Mutations in an antibody Fv modelled against galactoside O-acetyltransferase

The target is galactoside O-acetyltransferase from Bacillota: MHKIQRLVGKLILTIQYKFEEMAGVYNSSIVNNLAGNAFISGKVKLQYPEHIMIGSNSYVNGGQLIASPNAYIKIGKNCLISYNVHLRTDMHFYKDRKVLIREQGNKEADIIIGDDVWIGYGAQILGGVTLGDGCVIGAGAVVTKDVMPYEVVVGGGQ

The starting Fv, numbered sequentially along each chain: VH: EVQLVESGGGLVQPGGSLRLSCAASGFTFDYTFIHWVRQAPGKGLEWVASIYPDSGYTSYADSVKGRFTISADTSKNTAYLQMNSLRAEDTAVYYCARGPGESRRLNDYRRMDYWGQGTLVTVSS VL: DIQMTQSPSSLSASVGDRVTITCRASQSDFLVTDAWYQQKPGKAPKLLIYSDYKLQSGVPSRFSGSRSGTDFTLTISSLQPEDFATYYCQQHYLLQRFTFGQGTKVELK

Structure prediction before any mutation:
Amino acid sequence: MHKIQRLVGKLILTIQYKFEEMAGVYNSSIVNNLAGNAFISGKVKLQYPEHIMIGSNSYVNGGQLIASPNAYIKIGKNCLISYNVHLRTDMHFYKDRKVLIREQGNKEADIIIGDDVWIGYGAQILGGVTLGDGCVIGAGAVVTKDVMPYEVVVGGGQ
Amino acid sequence: EVQLVESGGGLVQPGGSLRLSCAASGFTFDYTFIHWVRQAPGKGLEWVASIYPDSGYTSYADSVKGRFTISADTSKNTAYLQMNSLRAEDTAVYYCARGPGESRRLNDYRRMDYWGQGTLVTVSS
Amino acid sequence: DIQMTQSPSSLSASVGDRVTITCRASQSDFLVTDAWYQQKPGKAPKLLIYSDYKLQSGVPSRFSGSRSGTDFTLTISSLQPEDFATYYCQQHYLLQRFTFGQGTKVELK
Repeated sequence: MHKIQRLVGKLILTIQYKFEEMAGVYNSSIVNNLAGNAFISGKVKLQYPEHIMIGSNSYVNGGQLIASPNAYIKIGKNCLISYNVHLRTDMHFYKDRKVLIREQGNKEADIIIGDDVWIGYGAQILGGVTLGDGCVIGAGAVVTKDVMPYEVVVGGGQ
Repeated sequence: EVQLVESGGGLVQPGGSLRLSCAASGFTFDYTFIHWVRQAPGKGLEWVASIYPDSGYTSYADSVKGRFTISADTSKNTAYLQMNSLRAEDTAVYYCARGPGESRRLNDYRRMDYWGQGTLVTVSS
Repeated sequence: DIQMTQSPSSLSASVGDRVTITCRASQSDFLVTDAWYQQKPGKAPKLLIYSDYKLQSGVPSRFSGSRSGTDFTLTISSLQPEDFATYYCQQHYLLQRFTFGQGTKVELK
């Protein structure tokens, strides 16, 4: 009985993997996949995919790519973007203390990622950030400022 | 008010050295690119070098690599351009310019929105 | 470095004319961004347009920018007396490699 359950479990996982691959083909097709060979996993939530650009050989394993009507997510070539990564181009204005935050409107700013960038598991990239070529974003990092080429940003209590 | 004030220009012989200063005020110096842009008499603008003071990241035009060094002192809100092995073609007005200094993540700092008055460097025998 | 050709090198125009200045990059790259500057004699340059098409604060709406592939265009819809100046395009890749065009002098006809 346990032998049959393990075999059925293996089959289930194999089928789920195949469906995820097909969803990844879909996700990769609805963004601006400039060389046609970048891959965005089926685990990735996309918003405003017409404003998402991705260069040759880049891969996104999971998370959210949330573009907006007036801002783009641009990802260069040969990037390795891990699981549970969150890229979001919009945020509410909040500085006018006389107005409710939801009534101040939204700030939108591009996220621009150069070539050969490694973004670790669970990292968050805020709107308006530019990541220079070859930089490394450590797992769980919240990136609130630009990262220079080949700079390494660590996660946690910085 | 944003201000950029260049100083240190003057007359120097070929092969000589000169250091330019750019004193900045009215913005967050650490999180803004500072650029040097030069203009030879009667000619167009030429980018020379840039620095991001927070990280110390620098970049240079090919025409000055190995001869010029850009640096910043964040305690004084001042950028410097050390110019060595000067040549006659380095004769120009040298401007200091910045990107926006109000946000650590504003893509638009790639623009040069404030410029100093310029300082003249003349390289002549 | 980005190689750029700005044209024309000079033009003559009358007040009220539509003026178009073009900057062509040697290679297309979606990570390259254009800006436009105005310079009057004896003055530092002044930013007009950034991020290909965005108008800098305090710049009149008669100025506009556009992009098509490797061609970047500054348009002045109706030339005013204060617009006689030299105009420069400037492009950069990400946080680095800044290049100016050769300039376009706009003169009164």

All structures and binding outcomes described here are computed predictions rather than measurements.

Relative to the starting Fv, VH p.Arg104Ser/p.Arg105Lys seems to leave predicted complex formation about unchanged. In CDR-H3, Arg104 lies against target Lys145 and Arg105 against Leu126, Gly128, Val129 and Thr144. After mutation the pose shifts: Ser104 makes a backbone hydrogen bond to target Lys107, and Lys105 finds no stable partner. A salt bridge from VL Lys54 to target Asp110 appears as one from VH Asp54 to target Lys145 disappears, so gains and losses may cancel. The starting Fv remains the current lead.

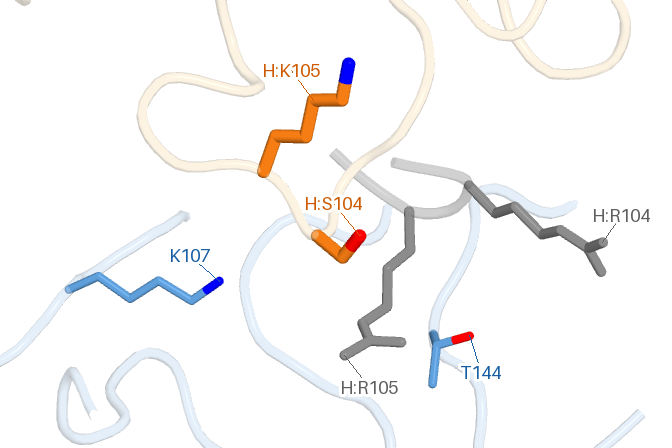
VH p.Arg104Ser/p.Arg105Lys near target Lys107 and Thr144, with the old binder laid onto the new pose, old side chains gray, new ones orange and target residues blue. These views use one predicted model apiece and draw its polar contacts as dashes; some don't hold up in repeat predictions, and the text doesn't count them.

Built from the current lead, VH p.Arg104Gly/p.Arg105Asp with VL p.Leu95Phe is predicted to be the stronger binder. The arginine contacts again give way and the pose shifts, but Asp105 forms a salt bridge with target Lys107, which Gly104 only grazes. In CDR-L3, Phe95 keeps the leucine's contacts with target Thr130 and Met148 and also reaches Asp146. Both the charge pairing and the broader ring plausibly help, although this design cannot separate them. It becomes the current lead.

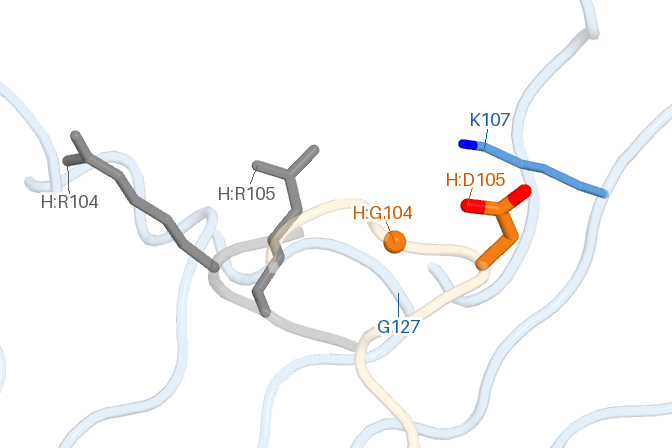
VH p.Arg104Gly/p.Arg105Asp near target Lys107 and Gly127, with the old binder laid onto the new pose.

The predicted outcome for VH p.Asn107Asp/p.Arg110Met, compared with the current lead, is a loss. Asn107 rests on target Gly128, whereas Asp107 only brushes Ala109, and Met110 gives up the arginine's faint contact with target Ile112. Together the mutations make CDR-H3 more negative, which may suit it poorly to a surface bearing Asp110 and Asp146. Neither is kept.

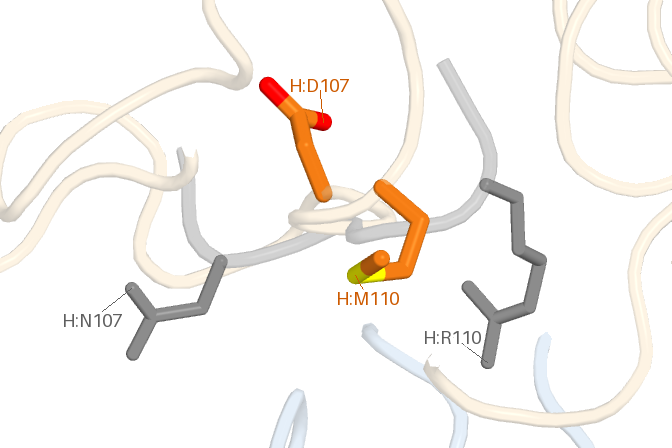
VH p.Asn107Asp/p.Arg110Met, with the old binder laid onto the new pose and no target residue close enough to draw.

Versus the current lead, VH p.Leu106Ser/p.Arg110Gly is probably the stronger binder in the model. Leu106 has no stable target contact, while Ser106 lightly touches target Ala109, Asp110 and Gly128. Gly110 loses the marginal contact with target Ile112. Elsewhere VL Phe95 gains target Pro149, but several interactions lapse, including the VL Lys54 salt bridge. The contacts do not clearly explain the gain, though shedding two bulky side chains may let the loop settle. This design becomes the current lead.

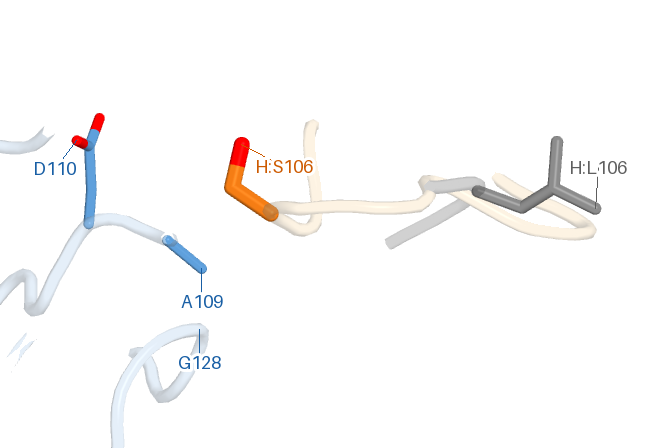
VH p.Leu106Ser beside target Ala109, Asp110 and Gly128, with the old binder laid onto the new pose.

Relative to the current lead, VH p.Phe33Val with VL p.Tyr93Ile/p.Gln96Val seems to strongly disfavor predicted complex formation. Phe33 in CDR-H1 lies against target Met148, while in CDR-L3 Tyr93 hydrogen-bonds to target Asp115 and Asp133 and Gln96 skims Asp133. None of the replacements holds a contact. Aliphatic side chains cannot donate hydrogen bonds to carboxylates, and valine is probably too short to reach the methionine. The mutations are dropped.

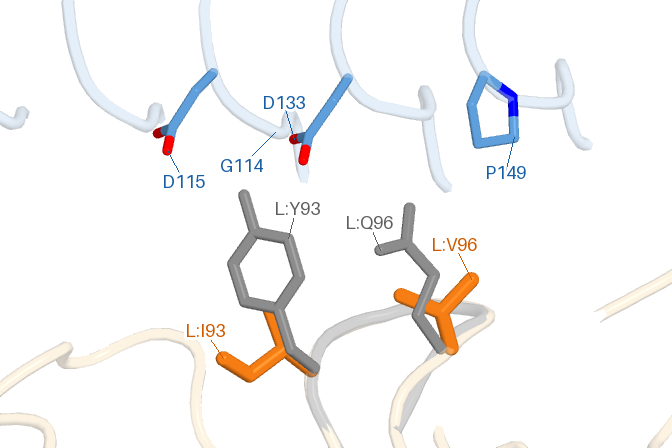
VL p.Tyr93Ile/p.Gln96Val with target Gly114, Asp115, Asp133 and Pro149.

The VH p.Ser106Ala/p.Asn107Ser design, built from the current lead, is predicted to be neither stronger nor weaker. Ala106 sits against target Asp110, which the serine only brushes, and Ser107 preserves the hydrogen bond that Asn107 makes to target Asp146 in the current lead. Small, uncharged residues appear to serve about equally here, and the current lead stands.

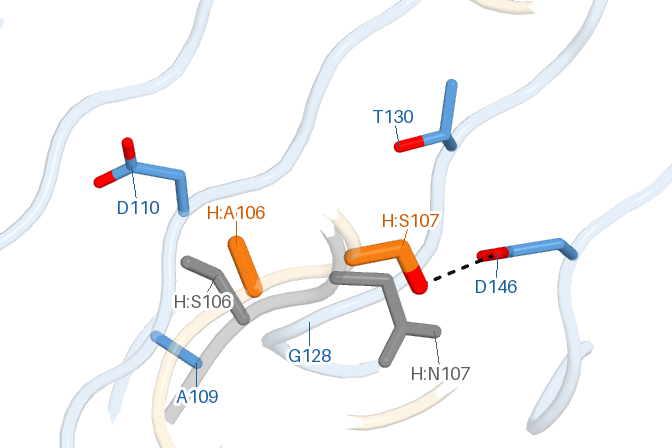
VH p.Ser106Ala/p.Asn107Ser with target Ala109, Asp110, Gly128, Thr130 and Asp146.

For VH p.Phe33Gln/p.Ser55Arg, the computed outcome against the current lead is a wash. Gln33 loses the ring's contact with target Met148. In CDR-H2, however, Arg55 extends along that methionine, which Ser55 only grazes, and hydrogen-bonds to the backbone of target Asp146. VH Tyr52 also gains a hydrogen bond to Asp146 as VH Asn107 loses its own. One mutation may be compensating for the other, and neither is carried forward.

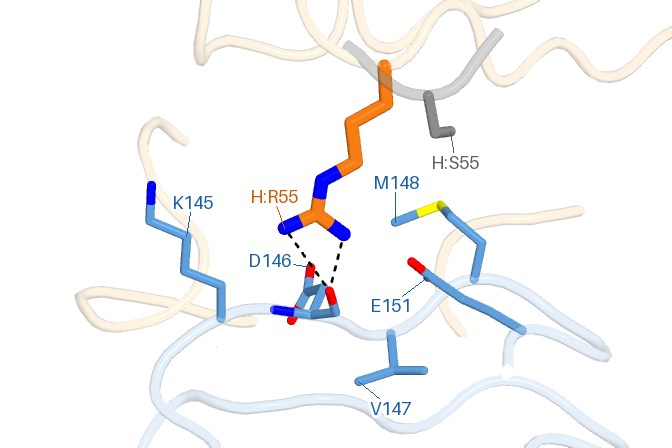
VH p.Ser55Arg with target Lys145, Asp146, Met148 and Glu151.

Versus the current lead, the reversion VL p.Leu95 from phenylalanine, p.Phe95Leu, is probably the weaker binder in the model. Phe95 spans target Thr130, Gly132, Asp146, Met148 and Pro149, and leucine no longer reaches Gly132 or Asp146. New contacts between VH Tyr31 and target Lys145 evidently do not make up the difference. This single mutation shows that the phenylalanine contributes in its own right, presumably because a flat ring covers more of the patch. Phe95 stays.

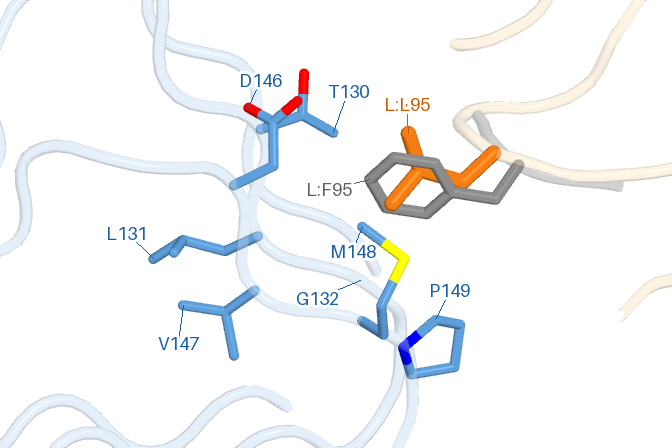
VL p.Phe95Leu with target Thr130, Gly132, Asp146, Met148 and Pro149.

Relative to the current lead, VH p.Tyr109Arg seems to leave predicted complex formation essentially unaffected. Tyr109 in CDR-H3 lies against target Asp146 and hydrogen-bonds to it; arginine keeps the contact and forms a salt bridge, while the hydrogen bond from VH Asn107 to Asp146 is lost. Either long hydrogen-bond donor appears to satisfy this aspartate, so the tyrosine is retained.

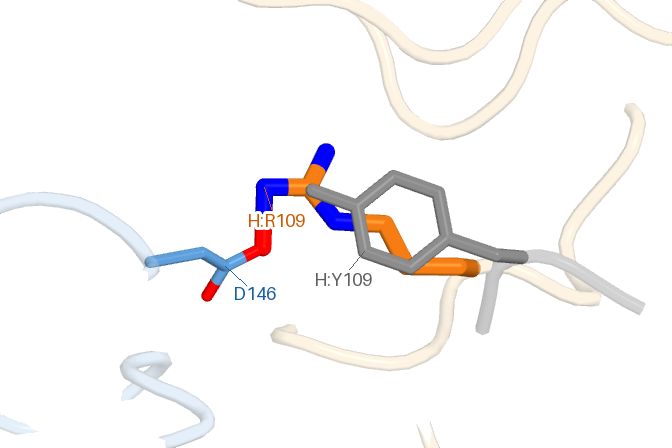
VH p.Tyr109Arg beside target Asp146.

Built from the current lead, VH p.Tyr57Arg is predicted to be the weaker binder. Tyr57 in CDR-H2 covers target Met148 and Pro149, but arginine keeps only Met148, and VH Phe33 and Tyr52 both lose hold of that methionine. Aromatic rings pair well with methionine and proline, and this one may also organize its neighbors. Tyr57 stays.

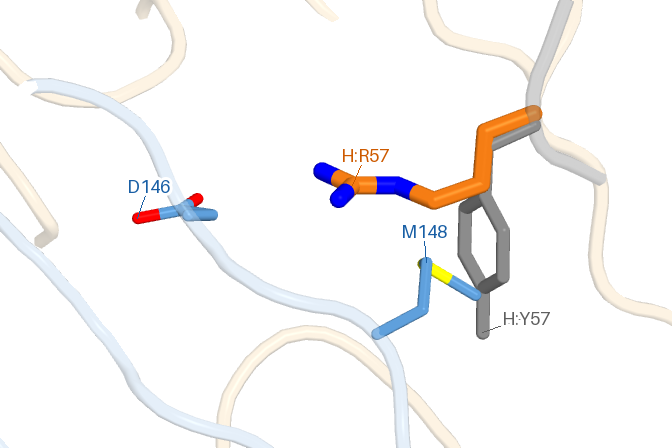
VH p.Tyr57Arg near target Asp146 and Met148, with the old binder laid onto the new pose.

The predicted outcome for VH p.Tyr57Asp/p.Gly104Leu with VL p.Phe30Gln, compared with the current lead, is a large loss. No reliable binding mode emerges, so new contacts cannot be assigned. The design removes the ring over target Met148 and Pro149, adds bulk near target Lys107, and replaces the CDR-L1 phenylalanine that nestles against target Leu34, Met53, Gly55, Lys74 and Ile75. Polar residues at both aromatic sites are a plausible cause, although no mutation is isolated. All are discarded.

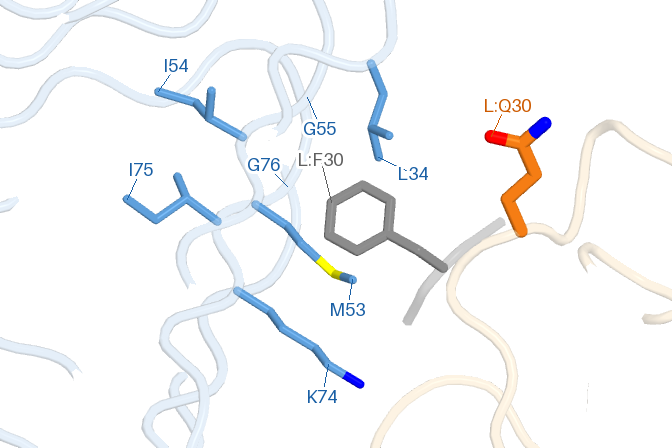
VL p.Phe30Gln, laid onto the earlier design's pose, with target Leu34, Met53, Gly55, Lys74 and Ile75.

Versus the current lead, VL p.Tyr93Arg is probably the stronger binder in the model. Where the tyrosine offers hydrogen bonds to target Asp115 and Asp133, arginine forms salt bridges with both. A positively charged guanidinium is well matched to neighboring carboxylates, which likely accounts for the gain. This design becomes the current lead.

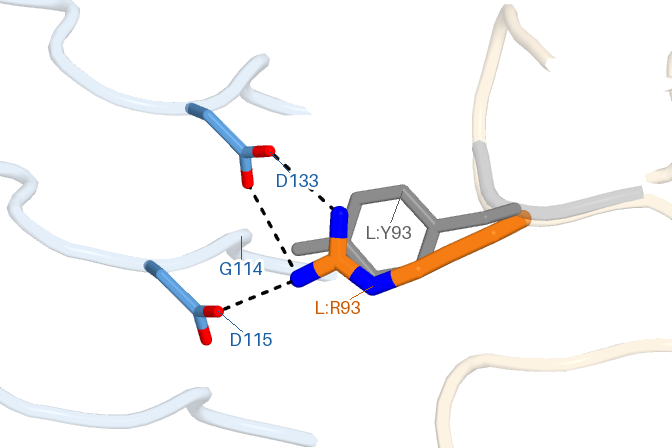
VL p.Tyr93Arg with target Gly114, Asp115 and Asp133.

Relative to the current lead, VL p.Leu94Val seems to favor predicted complex formation. Both side chains only skim target Ile112, Gly114, Thr130 and Leu131, and valine loses a faint contact with Asp133, so the contacts do not explain the improvement. The shorter, beta-branched residue may steady CDR-L3 between Arg93 and Phe95. It joins the current lead.

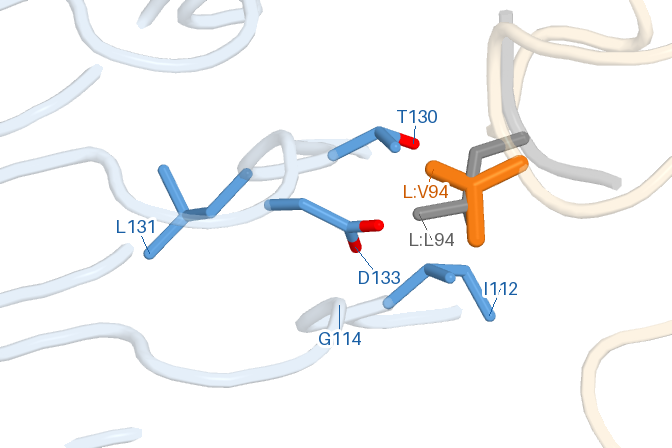
VL p.Leu94Val with target Ile112, Gly114, Thr130, Leu131 and Asp133.

Built from the current lead, VL p.Arg93Tyr/p.Gln96Arg is predicted to be the weaker binder. In the current lead, Arg93 pairs with target Asp115 despite lying near the like-charged Lys77, and Gln96 just reaches target Asp133 and Pro149. Tyr93 returns to hydrogen bonding with Asp115, while Arg96 forms salt bridges with Asp115 and Asp133. These bridges do not rescue the design, which suggests that the placement of the charge matters as well as its presence. Arg93 and Gln96 are retained.

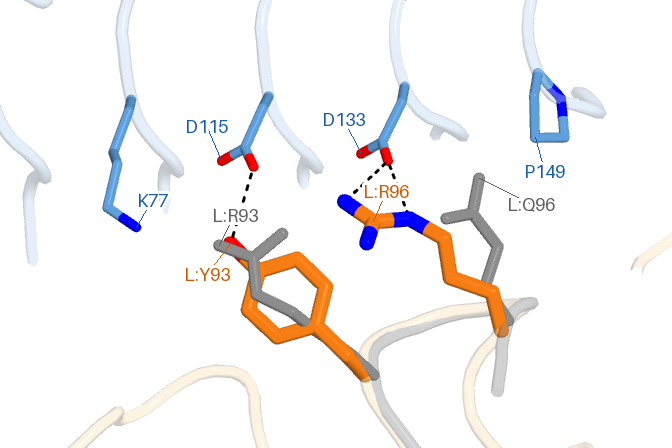
VL p.Arg93Tyr/p.Gln96Arg with target Lys77, Asp115, Asp133 and Pro149.

For VL p.Phe30Thr/p.Leu31Lys/p.Phe95Ser, the computed outcome against the current lead is a large loss. The model cannot place this Fv with confidence. Small polar residues replace Phe30, which covers target Met53 to Gly55, Lys74 and Ile75, and Phe95, which covers the patch around target Met148. Leu31, in light contact with target Lys74 and its surroundings, becomes a lysine that could be repelled there. Losing both rings probably weighs most, but the effects cannot be separated. The current lead stands.

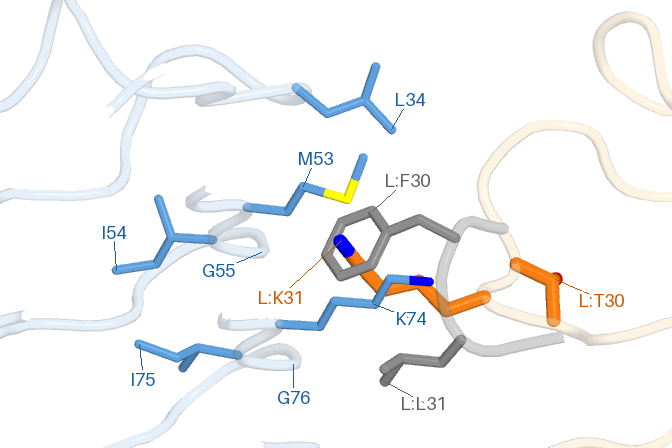
VL p.Phe30Thr/p.Leu31Lys, laid onto the earlier design's pose, with target Met53, Ile54, Gly55, Lys74 and Ile75.

The best design overall carries VH p.Arg104Gly/p.Arg105Asp/p.Leu106Ser/p.Arg110Gly and VL p.Tyr93Arg/p.Leu94Val/p.Leu95Phe. It is predicted to bind far better than the starting Fv, with a confidently modelled interface.

Its sequence is: VH: EVQLVESGGGLVQPGGSLRLSCAASGFTFDYTFIHWVRQAPGKGLEWVASIYPDSGYTSYADSVKGRFTISADTSKNTAYLQMNSLRAEDTAVYYCARGPGESGDSNDYGRMDYWGQGTLVTVSS VL: DIQMTQSPSSLSASVGDRVTITCRASQSDFLVTDAWYQQKPGKAPKLLIYSDYKLQSGVPSRFSGSRSGTDFTLTISSLQPEDFATYYCQQHRVFQRFTFGQGTKVELK

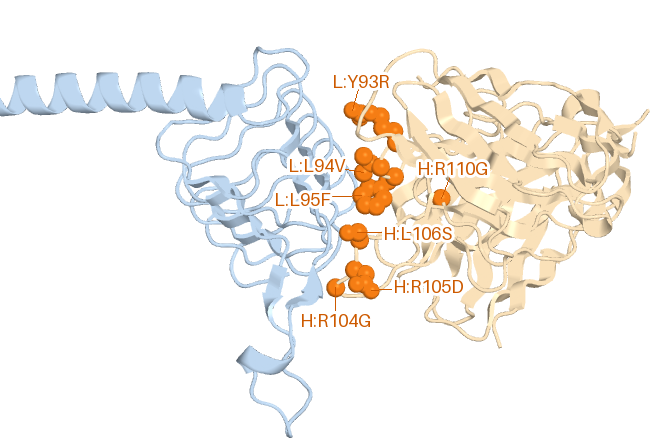
The whole final complex, with the target pale blue, the binder pale orange and side chains that differ from the start as orange spheres.

The predictions favor a binder that covers target Met148 and Pro149 with aromatic rings, above all VH Tyr57 and VL Phe95, supported by VH Phe33 and Tyr52. VL Phe30 occupies a second patch around target Met53 and Ile75; it is never mutated alone, but both designs lacking it lose a dependable pose. Target Asp115 and Asp133 are best met by arginine at VL 93, next to valine at VL 94, while target Asp146 accepts either tyrosine or arginine at VH 109. Small residues are favored at VH 104, 106 and 110, although they arrive in combinations and make no firm contact in the final interface.

The predictions argue against shrinking the ring at VL 95, putting a charged residue at VH 57, or moving the CDR-L3 arginine from position 93 to 96. Less certainly, since the evidence comes from combined mutations, they also disfavor a polar residue at VL 30, an aliphatic one at VL 93 and aspartate at VH 107.